# A nanobody against a bacterial GCN5-related N-acetyltransferase

A loop phenylalanine, approached by both CDR1 and CDR3 of the starting nanobody, marked the site on this bacterial GCN5-related N-acetyltransferase. Every structure and binding effect here was computed rather than measured.

Target sequence: MISSSAEHIRIELETPELLAEKLNAFVSEHWPSGEYDRDAMAFFLSCFETGGDAAQGWYGWYAINIDAAQGARALVGAGGYFGPPDADGIVEIGYSVLPEWQRRGYATEMVNMLVAHALSFDNISKIIAHTSAENIASVNVLTSCGFNAVATFEAKSEGNLRFEYLDRNLG

Starting nanobody: QLQLVESGGGLVQAGGSMRLSCAASGSDFSLLMGWHRQAPGKQRELVAAISNDSTYYDDSVKGRFTISRDNTKNTVYLQMNSLKVEDTAVYYCARWAWYDNVPSYWGQGTQVTVSS

Predicted complex (target, then binder):
Amino acid sequence: MISSSAEHIRIELETPELLAEKLNAFVSEHWPSGEYDRDAMAFFLSCFETGGDAAQGWYGWYAINIDAAQGARALVGAGGYFGPPDADGIVEIGYSVLPEWQRRGYATEMVNMLVAHALSFDNISKIIAHTSAENIASVNVLTSCGFNAVATFEAKSEGNLRFEYLDRNLG
Amino acid sequence: QLQLVESGGGLVQAGGSMRLSCAASGSDFSLLMGWHRQAPGKQRELVAAISNDSTYYDDSVKGRFTISRDNTKNTVYLQMNSLKVEDTAVYYCARWAWYDNVPSYWGQGTQVTVSS
């Protein structure tokens, strides 16, 4: 995965035809899709411009398929965080895989990499994710990556599940 | 099954001020919250968003609107100053999703009407 930067986001917003060169990978004409949209990009850019070095690595990440034939690389999705860890050491993760690349294990690989990245920092106490109970694929990805569903105070809210990954060896 | 409740809307004269509130229930209060609005005949648009240390404002409201949050009350606020007739819309509080796995939450909306 490649961590996004202000330069990447400016390319996506202003000169999207240059993104493939910047990533050294094929970029589908359907990119971006879903919830990773211009509003998300505008917010990420604002966060990079105000946050400097502390923001680096705590927002978007491009997922590049490296299993392709020699010299062939493709952008398969985007994942990342909703910002740096809060005062309690909590980060939230998310992931999106382009429809043509779904059901090939990329979401699982992305989640595992995001967990490993967060755990390389000493100040992380908890990694969380949210998904709907009806999103069976996402529930399966999070569960297979070691996340556990937790009850909320309003347990009858069937549309939203909170998942937690806790490394008790954080020091 | 909305977990977000907006309040504070109403009728106001141009040049006036208004403060919107959005109460979130329990642990559903997210690190990222935002306000969108939808004027008659237009698409819903992002107005302002806030995460822990960062804020975003649409250019049309920058300098006039301020988003803030109170984590002890699980509440997000939108202070709207120097209101213009073009600010007339239904304002929605939202938990904004950047990634496809994350469910979005939207409030019922509160009407803001700015008269000339």

Numbering ran sequentially along each chain, without an antibody scheme. Each mutant was built on and compared with the reference, the best design so far.

## CDR2 and CDR3

S51M left the binder about equally potent in prediction. The CDR2 serine lay against target F43, and methionine also reached target F82. Binder R95 lost its hydrogen bond to target H130, possibly offsetting the added packing. The start remained the reference.

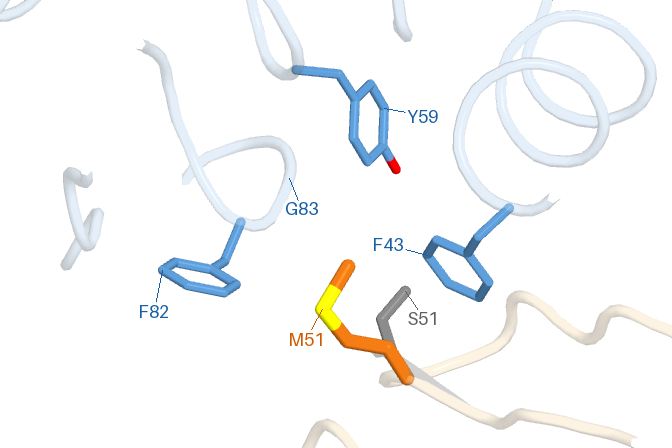
S51M beside target F43 and F82, with the old side chain gray, the new one orange and target residues blue. Each close-up shows one of several predicted models, with close polar atoms joined by dashes; a bond that most other predictions lack is treated as absent in the text.

Under S104G, the modelled interaction was essentially unaffected. This CDR3 serine only grazed target E35, and glycine made no lasting contact, so there was probably little to lose. Serine was retained.

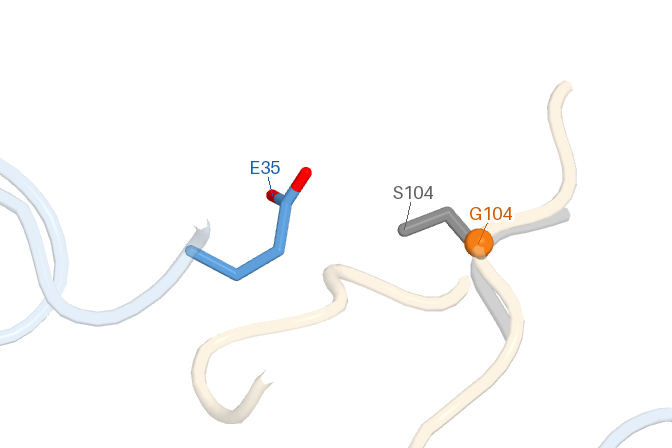
S104G near target E35.

If tested, R95Y was expected to come out behind the reference. The CDR3 arginine had formed a salt bridge with target E92 and a hydrogen bond to target H130. The mutant could not be placed reliably, but a neutral tyrosine presumably could not replace that charge pairing.

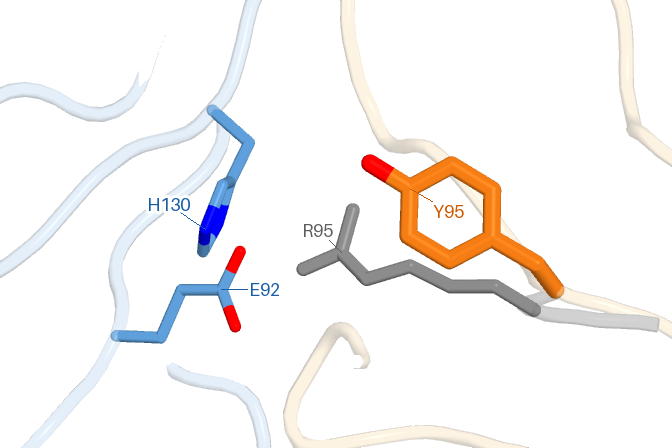
R95Y with target E92 and H130.

With W98Y present, the binder's grip was predicted to stay about the same. Tyrosine gave up a backbone hydrogen bond with target Y36 but still covered target A40, F43, F44 and F82. A smaller aromatic ring apparently sufficed for this hydrophobic patch. The reference kept tryptophan.

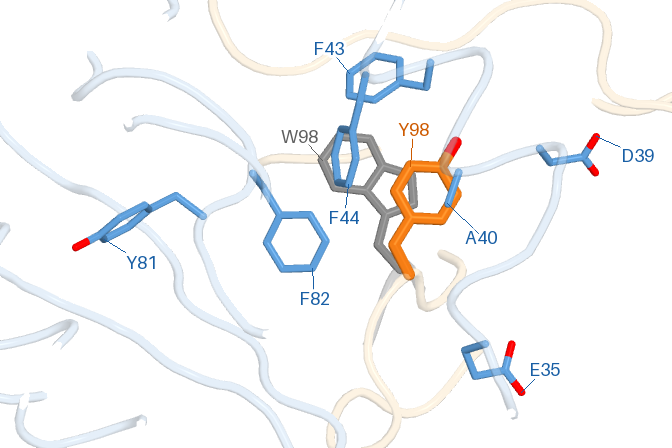
W98Y among target A40, F43, F44 and F82.

N101Y lowered the binder's predicted potency. Asparagine had hydrogen-bonded to the backbone of target Y95 and H130, while its own backbone bonded to target Y95 and T131. No dependable pose emerged for tyrosine, which was probably too bulky for this close polar network.

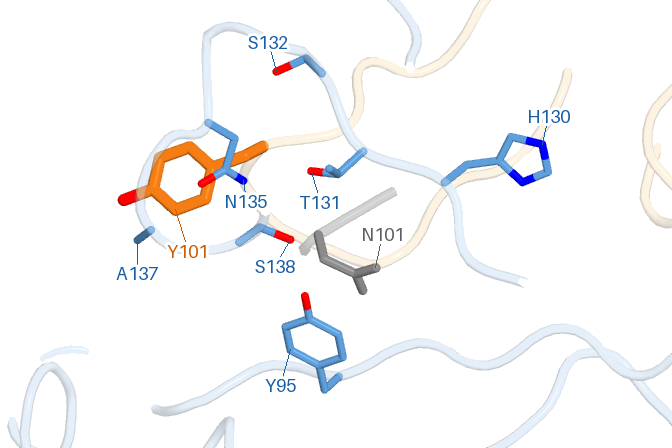
N101Y laid onto the earlier design's pose, near target Y95, H130 and T131.

## CDR1 and the flanks of CDR3

Under S30G, the computed interaction was strongly favoured. Serine had only brushed target E92, and glycine brushed target E92 and H130. Elsewhere, binder D28 gained a backbone hydrogen bond to target N160, binder L31 met target F82, and binder S54 met target F43, although some other packing was lost. Glycine's backbone freedom may have let CDR1 settle differently. This mutant became the reference.

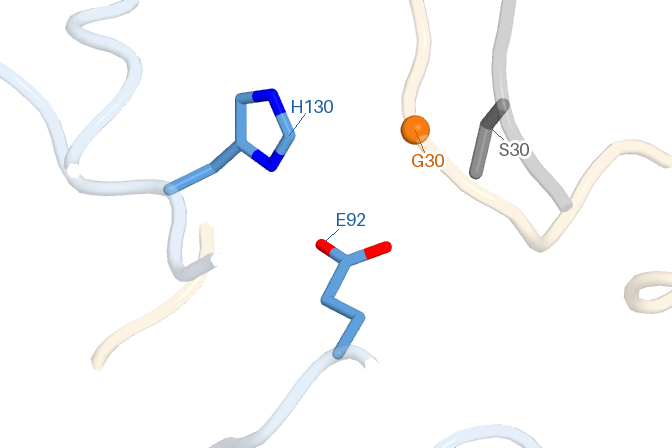
S30G near target E92 and H130.

F29L/A97N/V102G was expected to trail the reference if tested. Position 29 stayed off the target, N97 made only glancing contacts, and G102 gave up valine's packing against target F82. CDR1 also lost contacts with target N160 and F82. No single substitution could be blamed.

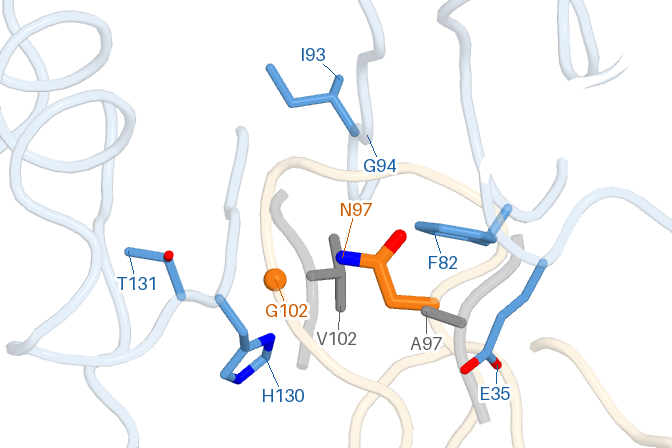
V102G and A97N near target E35, F82, H130 and T131.

## The target's helix and aromatic patch

With Y56E in place, the predicted hold loosened sharply. The CDR2 tyrosine had rested on A42 and F43 of a target helix. Glutamate still touched target F43 and hydrogen-bonded to target S46 and T50, but those bonds apparently did not repay replacing a ring with a charge beside nonpolar surface.

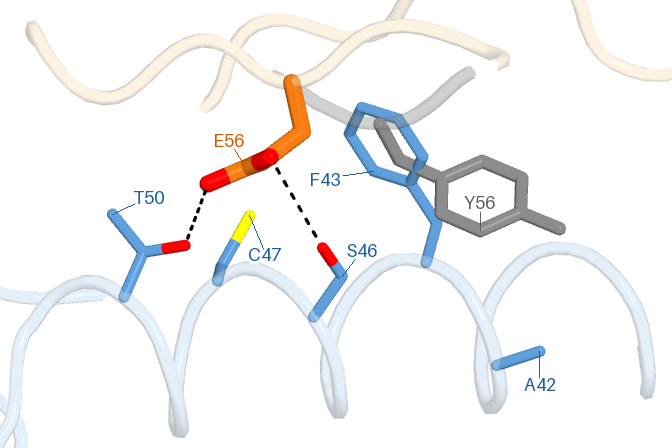
Y56E beside target A42, F43, S46 and T50.

S51Y/R95G/S104T rendered the binder far less potent in prediction, with no trustworthy pose. Glycine removed the side chain that paired with target E92, and tyrosine may have crowded the spot where binder S51 bonded to the backbone of target F82. The salt bridge was a plausible cause, given R95Y, but was not isolated here.

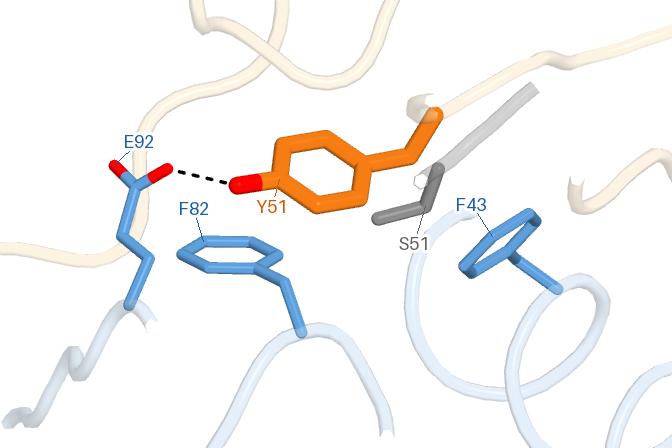
S51Y with target F43, F82 and E92.

Under L31I/N52G/W98F, the modelled interaction was disfavoured. Each position lost a hydrogen bond: 31 to target E92, 52 to the backbone of target P84, and 98 to target Y36. Phenylalanine kept most of the hydrophobic packing. Since W98Y had shed the same bond harmlessly, the other losses may have mattered more.

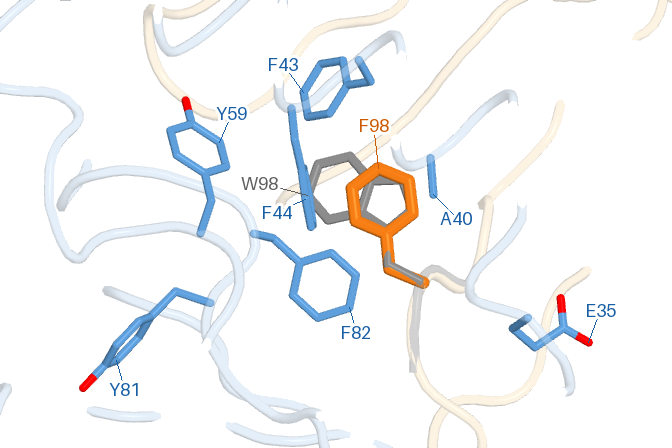
W98F among target A40, F43, F44 and F82.

If tested, Y99V was expected to fall far behind the reference. Tyrosine had stretched across target G79, G80 and G94 and hydrogen-bonded to the backbone of target Y59 and Y81. Valine touched only target Y95 and T131. Glycines leave a strand's backbone exposed to a flat ring, and short, branched valine probably could not reach that surface.

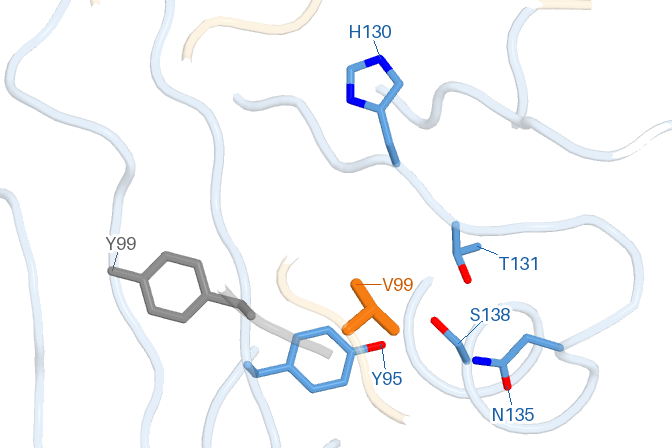
Y99V near target Y95 and T131, with the old binder laid onto the new pose.

## CDR1 and CDR3 side by side

With D28I/F29L/V102G present, the predicted hold tightened. The pose shifted: I28 abandoned aspartate's bonds to target H130, N160 and R162, L29 settled against target I90, and G102 left target F82. Binder Q1 and S51 gained packing against target N160 and F82, respectively. The earlier F29L/A97N/V102G shared two of these substitutions, so the difference lay in adding D28I, keeping A97, or both. All three substitutions entered the reference.

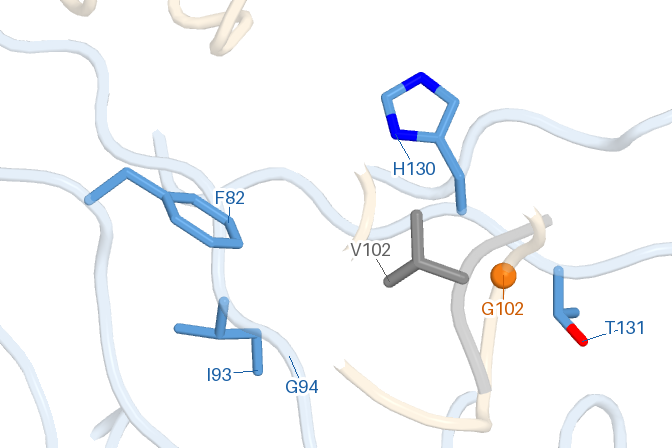
V102G near target F82, H130 and T131.

W96L made the binder more potent in prediction. Tryptophan had only skimmed target F82, and leucine had no stable target contact, while binder D100 gained a hydrogen bond to the backbone of target E35. Direct contacts did not explain the gain, which may have come from a change in CDR3 shape. This mutant became the reference.

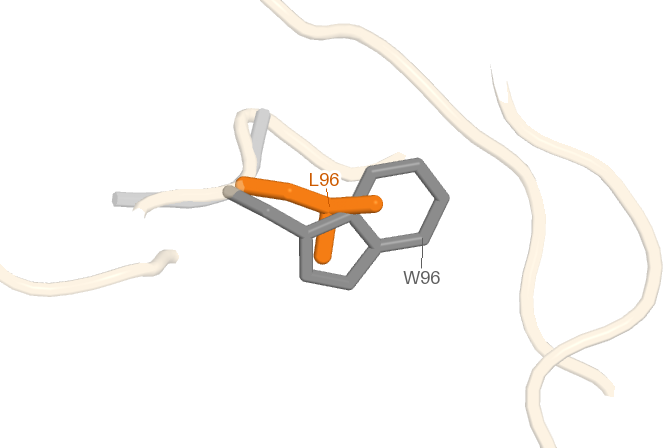
W96L, with no target residue close enough to be drawn.

Under A97R, the computed interaction was strongly disfavoured. Alanine had scarcely reached target E35, whereas arginine formed a salt bridge with it. However, binder Q1, L29 and S51 lost their packing against target N160, I90 and F82, suggesting that the long side chain displaced the binder.

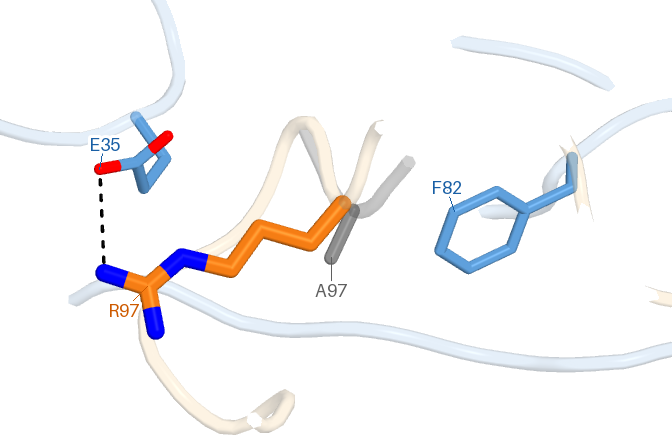
A97R with target E35 and F82.

N52G/W98P/D100P was expected to finish far behind the reference, and its placement was uncertain. Binder N52 had bonded to the backbone of target P84 and I90, while the backbones of binder W98 and D100 had bonded to target Y36 and S96. Proline lacks an amide hydrogen and restricts loop shape, so CDR3 may have been distorted, although the three effects were not separated.

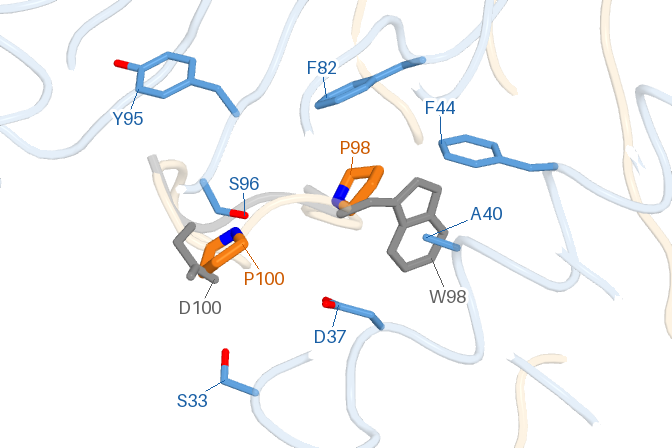
W98P and D100P near target A40, F44, F82 and S96.

With L31P in place, the modelled hold loosened greatly. Leucine had lightly touched target E92, I128 and H130, whereas proline pressed against target F82 and E92. As with A97R, packing by binder Q1, L29 and S51 was lost, perhaps because a stiffer CDR1 no longer suited the pose.

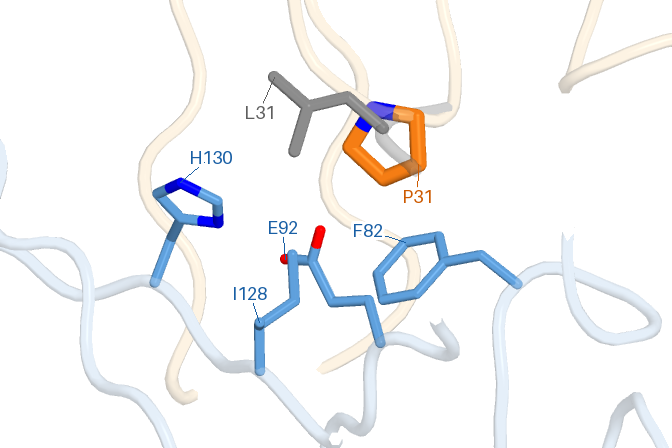
L31P with target F82, E92, I128 and H130.

## The whole interface

The best design carried D28I/F29L/S30G/W96L/V102G. It was predicted to bind far better than the start, with a confidently modelled interface.

Final nanobody: QLQLVESGGGLVQAGGSMRLSCAASGSILGLLMGWHRQAPGKQRELVAAISNDSTYYDDSVKGRFTISRDNTKNTVYLQMNSLKVEDTAVYYCARLAWYDNGPSYWGQGTQVTVSS

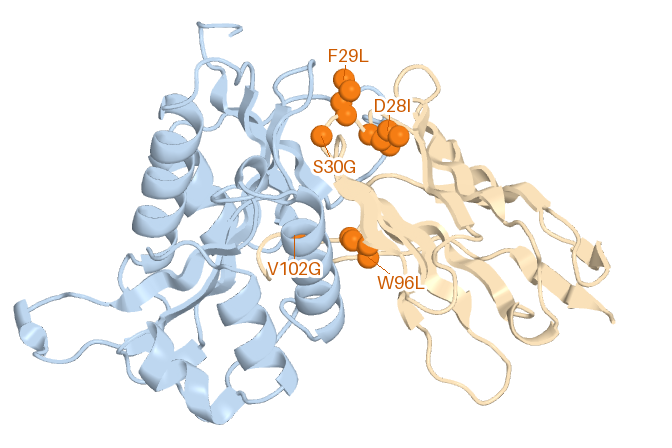
The final complex, with the target pale blue, the binder pale orange and side chains that differ from the start as orange spheres.

The predictions favoured a CDR3 with arginine at 95 for target E92, an aromatic ring at 98 for target F43, F44 and F82, tyrosine at 99 over the target's strand glycines, and asparagine at 101 for hydrogen bonds to the target backbone. In CDR2, they preferred tyrosine to glutamate at 56, against the target helix.

Around those anchors, they favoured glycine at 30, leucine at 96, and I28, L29 and G102 as a set. They argued against bulk at 101, a short side chain at 99, loss of the charge at 95, arginine at 97 and proline at 31, and less certainly against prolines in CDR3. A new salt bridge or hydrogen bond did not improve predicted binding at 97 or 56, where it came at the expense of existing packing.